# Reshaping a Nanobody Against a Gemmata DUF4279 Protein

The target is a DUF4279 domain-containing protein from Gemmata.

Target sequence: MPGCVLRVDGAEFDPDAFLSASGLVTDTIYHRGDRRSARAIHTTSGFTALVCDEDENGFAGQVRSAIQYLHANSAALSHLRSCPGIAAVLDFGCDFPVQEVAGRFYQLPLALLTECTALGIEIELSVYATQ

Starting nanobody, numbered sequentially along its chain: QVQLQESGGGLVQAGGSLRLTCALSERISDSDALGWFRQPPGKEREFVASLRYFGILTHYTDSVKGRFTISRDNAENTLYLQMNSLKTEDTAVYYCAAIVRIGYPDGTTKTYWGQGTQVTVSS

Predicted complex (target, then binder):
Amino acid sequence: MPGCVLRVDGAEFDPDAFLSASGLVTDTIYHRGDRRSARAIHTTSGFTALVCDEDENGFAGQVRSAIQYLHANSAALSHLRSCPGIAAVLDFGCDFPVQEVAGRFYQLPLALLTECTALGIEIELSVYATQ
Amino acid sequence: QVQLQESGGGLVQAGGSLRLTCALSERISDSDALGWFRQPPGKEREFVASLRYFGILTHYTDSVKGRFTISRDNAENTLYLQMNSLKTEDTAVYYCAAIVRIGYPDGTTKTYWGQGTQVTVSS
């Protein structure tokens, strides 16, 4: 389940104001209280943006794409600092083979950590057992 | 607790198409995974396709790339697998699954499975 997505949400977050002020391009947007079906409502407001669709490049490729994305969008993403009560997360999809693999490591380079810290963005590794 | 129910399986000639449907009893988080798995006769259950974030992230096992498409409808309680150019090797029981993240920060996942639908491809 590889790929990297920037996810930003919060109960008091106003994604329309953020997107209007920052100009960031996103893939989805949703609002607290919106109905999606008769039985489901959103409890937060937020957006998601595709950072990397990684069928071919693996985790190292996802990290490289994320660094490039953060650099290219740093001015827009700096507006996150003025948004109260949010969680901003880079979600890296990672596969872990369940066969007798001694282990797998996922290195997070300093360039990624520095950019995330400066922007208030958390890193999440979503590790899925495969096979 | 999510309940899943597959439909749309059947007998089809090689080269044909089928569309599988999976009805979910409730919505899962966008960050959770929805997927299709299959169990060929006499083999272990294997991954076919997955979807996260409303279809922004999709992934396919190599043997089905370009032939199968995972999708969901806009109401977000239904998952689909469009299977084209079917081969006899695609014969299996197909399962839909919801892989739901539980616990935080030391969380894990819980997988909810459907009962399966048989797909038989004859030559």

All structures and binding effects described here are predicted by computation rather than measured in a laboratory.

## CDR2 and the target's strands

Does Y53A disrupt the nanobody's association with the target? Yes, association is predicted to suffer. The binder's Y53, in CDR2, lies against target V5, R7, T48 and D91 and hydrogen-bonds to R7 and D91. Alanine has neither the ring nor the hydroxyl, which probably explains the loss. The starting design remains the current lead.

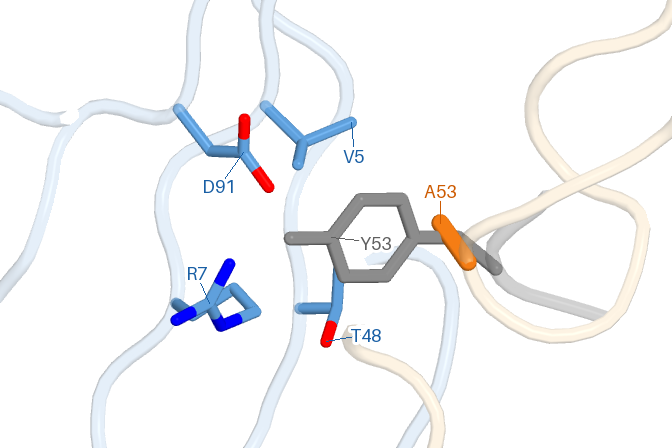
Y53A beside target V5, R7, T48 and D91, with the old side chain gray, the new one orange and target residues blue. Here and below, any dashes link polar atoms that lie close in one sampled model; the discussion ignores those that don't recur across predictions.

Is I56W/L57N harmful or helpful to the complex? Very harmful, by prediction. In CDR2, I56 touches target D27 and L50, while L57 covers target G3 and V5. Tryptophan may crowd the first patch, and polar asparagine may suit the second poorly. The variant has no reliable modelled placement, and neither swap can be blamed alone.

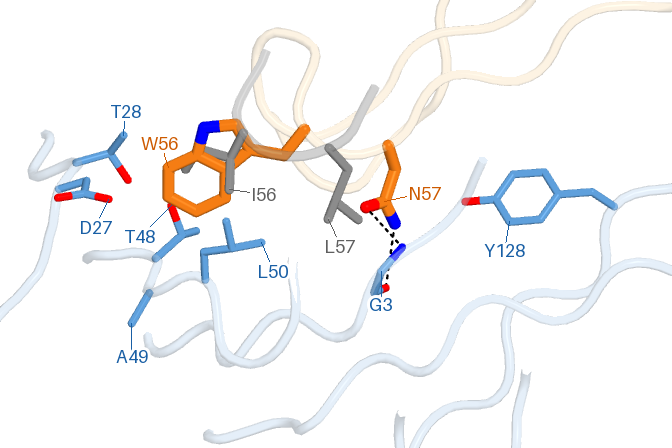
I56W/L57N with target G3, D27, T48, L50 and Y128.

Does S50V/Y53N strengthen or weaken the complex? It weakens the modelled complex greatly. The binder's S50, in CDR2, rests against target M1. Valine adds branched bulk there, while asparagine removes the aromatic ring at position 53. This pair alone cannot tell us which change matters more.

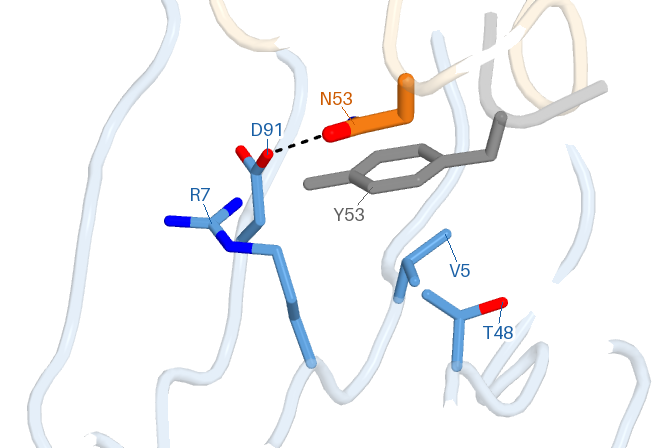
The Y53N swap of S50V/Y53N, with target V5, R7, T48 and D91.

Does Y53N by itself make a better or a worse binder? A far worse one, in the prediction, so the previous loss does not require S50V. Asparagine can form hydrogen bonds, but is probably too short to replace tyrosine's links to target R7 and D91. It fares worse than alanine, perhaps because it would bury a polar group without a partner.

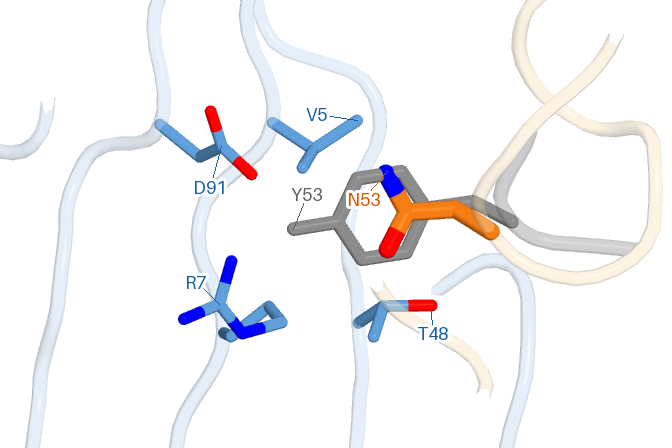
Y53N alone, with target V5, R7, T48 and D91.

Would S50P/L57V strengthen the binder's grip? No, the expected grip is much weaker. Proline removes a backbone hydrogen-bond donor from the binder residue facing target M1 and could distort the base of CDR2. Valine is hydrophobic like L57 but has less reach toward target G3 and V5. Either could contribute.

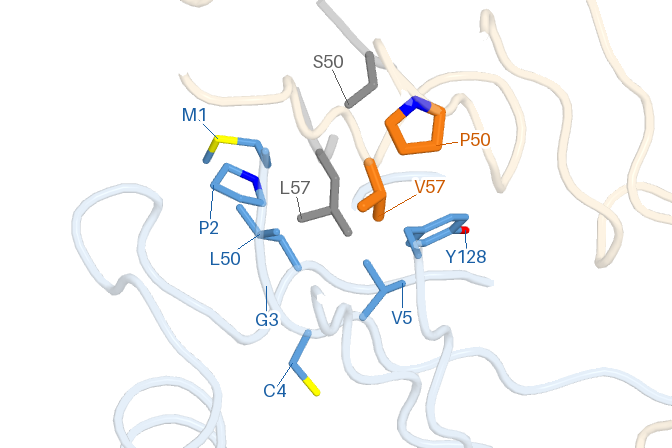
S50P/L57V with target M1, P2, G3, V5, L50 and Y128.

Does Y53G/I99Y disrupt association? Yes, the computed association is poorer. Glycine gives up the side chain that meets target R7 and D91, while tyrosine enlarges I99, a CDR3 residue lying against target M1 and Y128. The loss is milder than with Y53N, but without Y53G alone there is no telling whether I99Y compensates.

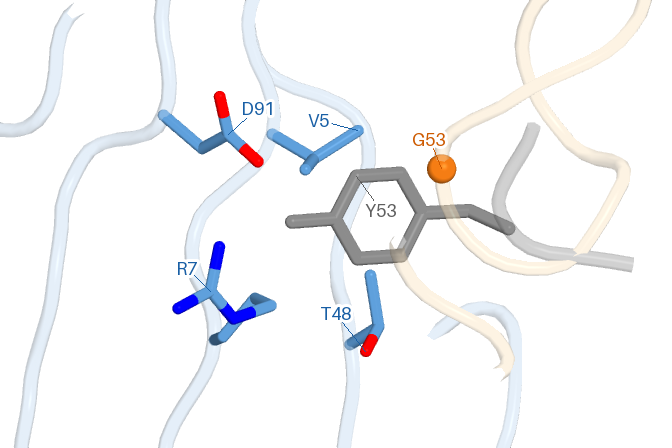
The Y53G swap of Y53G/I99Y, with target V5, R7, T48 and D91.

Is Y53D harmful or helpful? It is predicted to be severely harmful. An acid might seem a natural partner for target R7, but the original tyrosine also bonds to target D91. Aspartate would bring negative charge near that carboxylate and lose the ring against target V5, a plausible double cost.

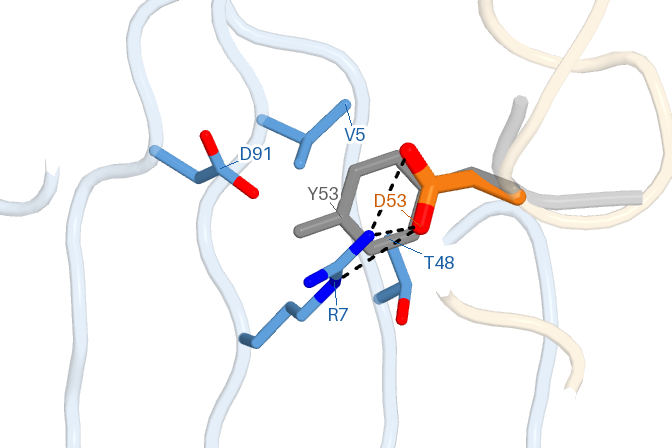
Y53D among target V5, R7, T48 and D91.

Does R52Y strengthen or weaken the complex? It sharply weakens the predicted complex. The binder's R52, in CDR2, forms a salt bridge with target D91, and both leans on and hydrogen-bonds to target Y128. Tyrosine offers a flat surface and a hydroxyl but no positive charge, so the lost ion pair is a likely cause.

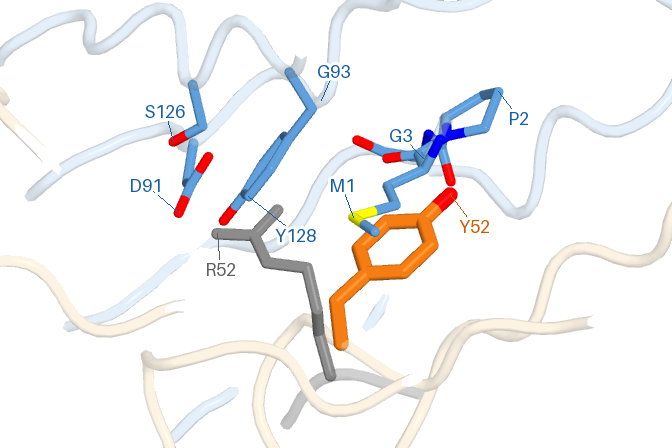
R52Y laid onto the earlier design's pose, with target M1, D91, S126 and Y128.

Can you judge whether Y53K/T58I makes a better or a worse binder? A much worse one is predicted. Lysine could in principle pair with target D91, but it would also approach positive R7, and it lacks a ring. The binder's T58, also in CDR2, has no lasting target contact, so position 53 is the likelier source, though an indirect effect of T58I remains possible.

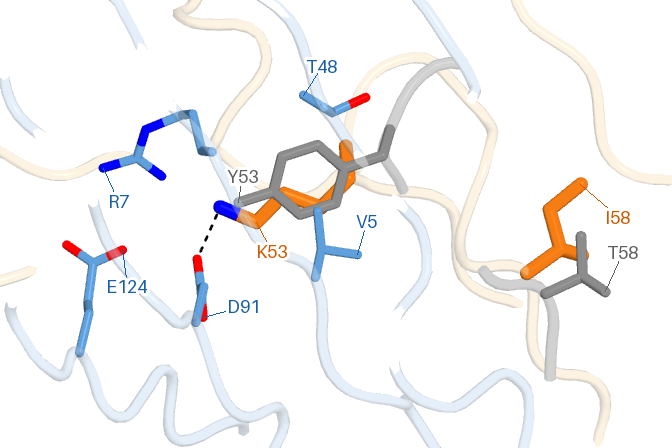
Y53K/T58I with target V5, R7, T48, D91 and E124.

Would Y53E/H59F tighten the grip? No, the modelled grip loosens greatly. Glutamate reaches farther than aspartate but would bring the same charge toward target D91. In CDR2, H59 touches target P2, and phenylalanine might do likewise, but the variant's position on the target is too uncertain to say.

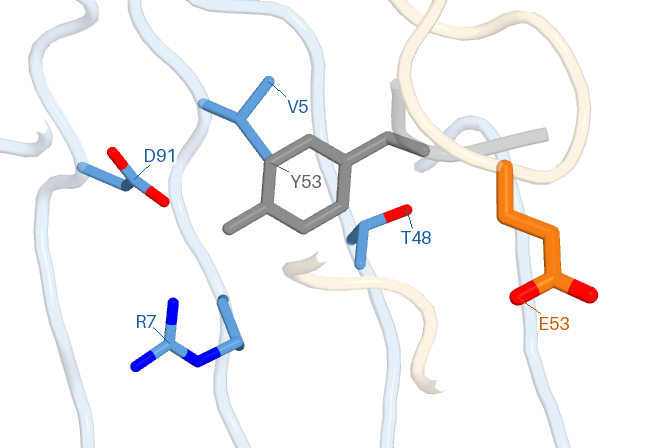
The Y53E swap of Y53E/H59F, laid onto the earlier design's pose, with target V5, R7, T48 and D91.

Does R52Q/L57V disrupt association? Yes, the predicted disruption is large. Neutral glutamine cannot reproduce arginine's salt bridge to target D91, and valine shortens the side chain over target G3 and V5. The result agrees with R52Y, although here the cost cannot be divided between the swaps.

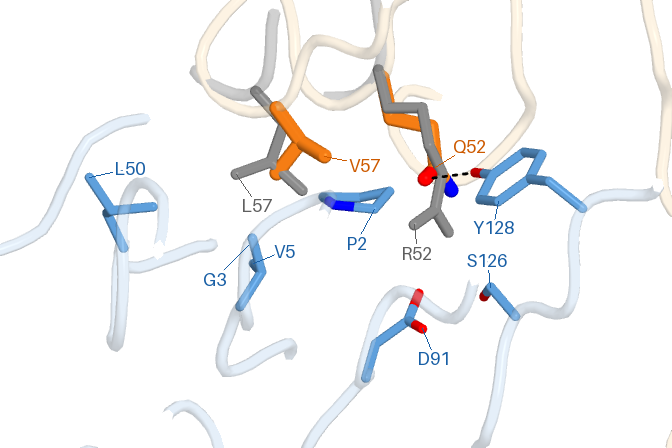
R52Q/L57V with target G3, V5, D91, S126 and Y128.

Is Y53F/I56S harmful or helpful? Strongly harmful, as computed. Phenylalanine keeps the ring but lacks the hydroxyl for bonding to target R7 and D91. Serine removes most of the nonpolar surface that I56 offers target D27 and L50. Because both change together, this does not prove that the hydroxyl is essential.

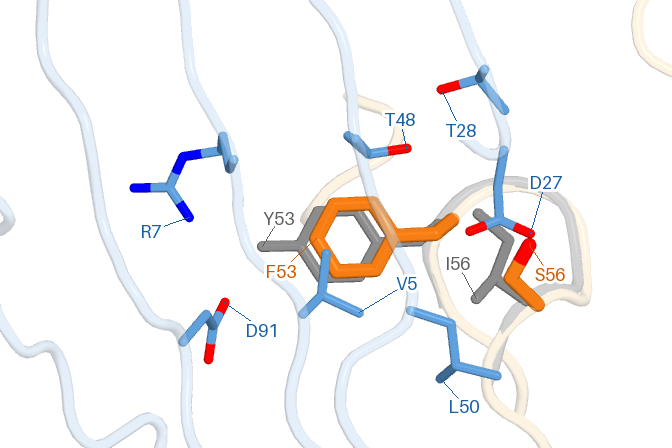
Y53F/I56S laid onto the earlier design's pose, with target V5, R7, D27, L50 and D91.

Does L57F strengthen or weaken the complex? It is expected to weaken it greatly. Leucine fits against target G3 and V5, and glycine's lack of a side chain means close approach to the backbone. A rigid, larger ring may not fit there, which suggests that shape matters as well as hydrophobicity. No variant so far settles into a dependable modelled complex, so their new contacts are unknown, and the starting design is still the current lead.

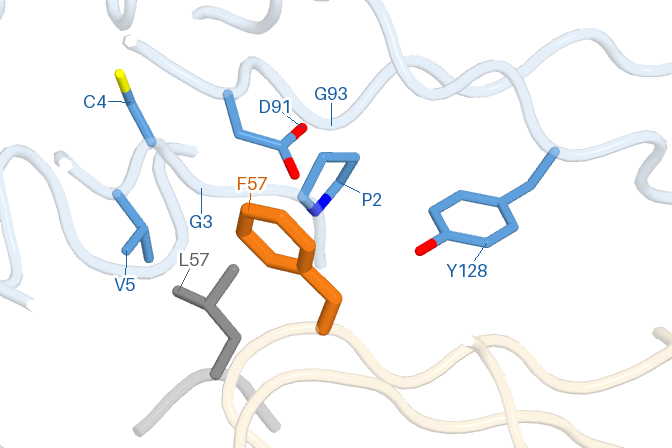
L57F with target P2, G3, C4, V5 and Y128.

## The loops around target R7, D91 and E124

Does A33K/R101K make a better or a worse binder? A better one, by prediction, and it becomes the current lead. In CDR1, K33 touches target M1 and Y128, as alanine did. In CDR3, K101 keeps arginine's salt bridge to target E124 and adds a salt bridge to D91 and a hydrogen bond to S126, while staying near the like charge of R7.

Elsewhere, binder S50 loses contact with target M1, and binder H59 with target P2. The new polar links plausibly outweigh those losses, but neither swap is tested alone.

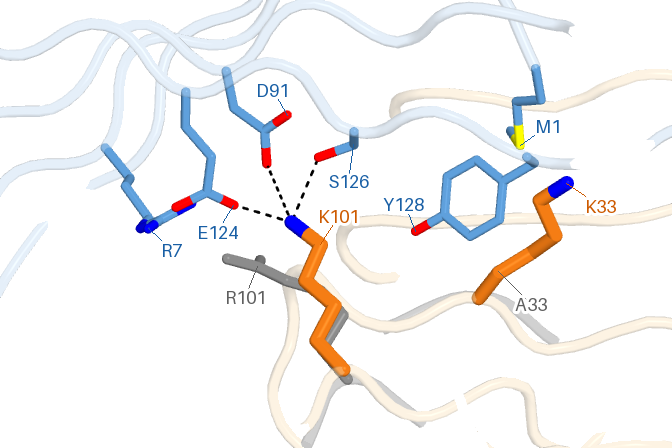
A33K/R101K with target M1, R7, D91, E124, S126 and Y128.

Would Y53R, added to this lead, strengthen the grip? No, predicted binding falls steeply, and no trustworthy placement emerges. Arginine has a flat end that donates hydrogen bonds, yet it would put positive charge beside target R7. Neutral tyrosine seems better able to serve R7 and D91 together, and the current lead keeps it.

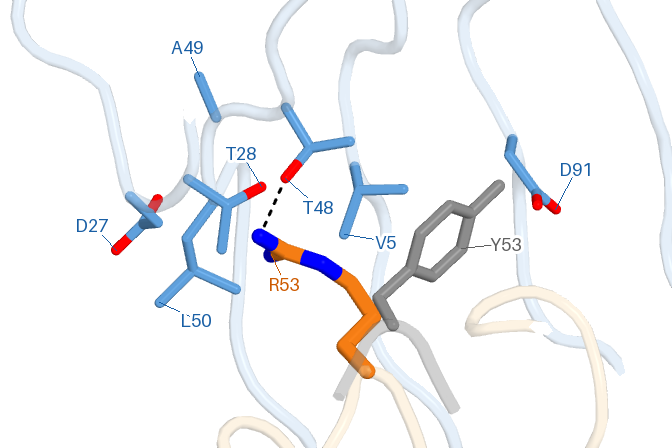
Y53R with target V5, D27, T48, L50 and D91.

## CDR1 and the target's R36 loop

Does R27W disrupt association? No, association is predicted to improve, and the swap joins A33K/R101K in the current lead. The binder's R27, in CDR1, lies against target R36, bringing positive charges together. Tryptophan keeps that contact without the charge, and aromatic rings generally pair well with arginine. Relief of repulsion is a reasonable explanation. The gain comes even though binder Y53 stops nestling against target R7.

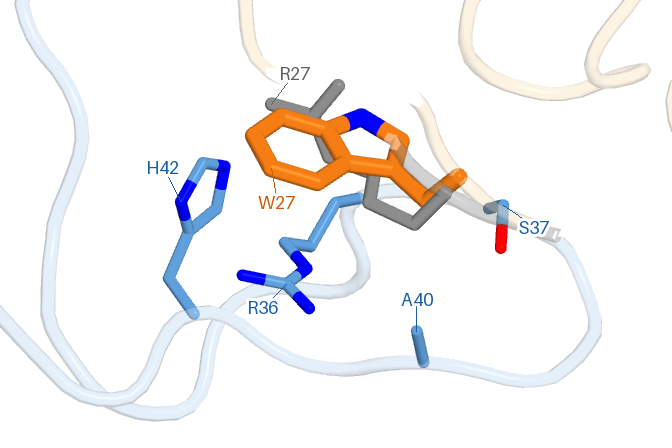
R27W with target R36, S37, A40 and H42.

## The flanks of CDR2 and CDR3

Is I56L/D106S harmful or helpful? Helpful in the prediction, and both swaps are carried forward. The binder's L56 still touches target D27 but loses isoleucine's contact with L50. Position 106, in CDR3, makes no persistent target contact as either aspartate or serine. The contacts do not explain this gain, and neither swap can take the credit alone.

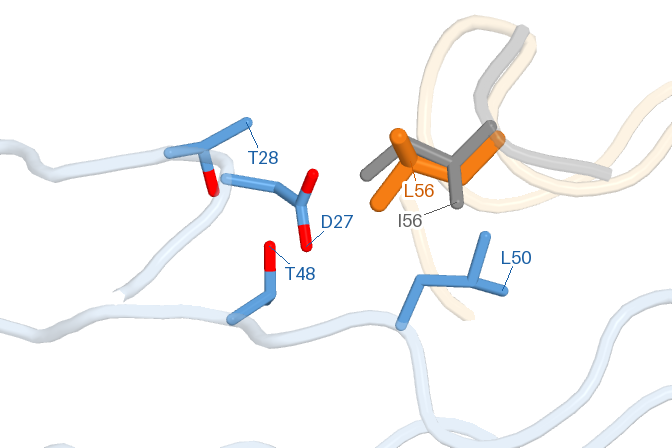
The I56L swap of I56L/D106S, with target D27, T28, T48 and L50.

Does F54G/T109V strengthen or weaken the complex? It does neither: computed binding stays about the same, and the current lead is unchanged. Position 54, in CDR2, has no steady hold on the target before or after. In CDR3, T109 only grazes target Y128, whereas valine settles against it. That closer contact brings no net gain alongside F54G.

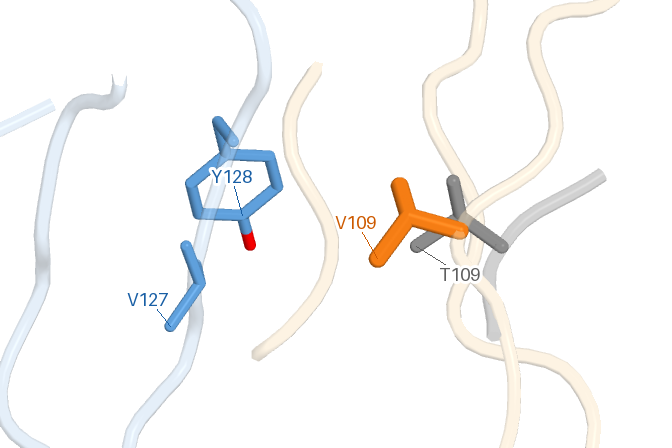
The T109V swap of F54G/T109V, with target V127 and Y128.

## The whole interface

The best design carries R27W/A33K/I56L/R101K/D106S. It is predicted to bind far better than the starting nanobody, and its interface is modelled with confidence.

Final sequence: QVQLQESGGGLVQAGGSLRLTCALSEWISDSDKLGWFRQPPGKEREFVASLRYFGLLTHYTDSVKGRFTISRDNAENTLYLQMNSLKTEDTAVYYCAAIVKIGYPSGTTKTYWGQGTQVTVSS

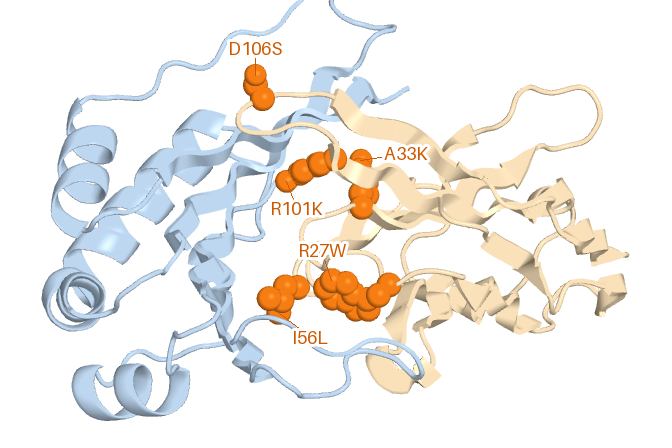
The whole final complex, with the target pale blue, the binder pale orange and side chains that differ from the start as orange spheres.

The predictions favor a binder anchored by CDR2 on the target's strands. Position 52 wants arginine, which pairs with target D91 and hydrogen-bonds to S126 and Y128. Position 53 wants tyrosine, which covers target V5 and T48 while bonding to R7 and D91. Position 57 does best with leucine against target G3 and V5, and position 56 accepts leucine or isoleucine beside target D27.

Around that core, the predictions favor lysines at binder positions 33 and 101, taken together, with the first against target M1 and Y128 and the second reaching D91, E124 and S126. At binder position 27, facing target R36, they prefer tryptophan to arginine. In the final model, binder I99 and Y104 also meet target Y128 and E124, respectively. In the framework, A75 makes a backbone hydrogen bond to target A38, and N77 touches target S37, though neither position is varied.

The changes to avoid, by these predictions, are shrinking or charging the binder's Y53, removing the charge of R52, and putting phenylalanine in place of L57. A positive side chain against target R36 is also disfavored. This surface mixes acidic and basic residues closely, so any added charge must be weighed against all of its neighbors.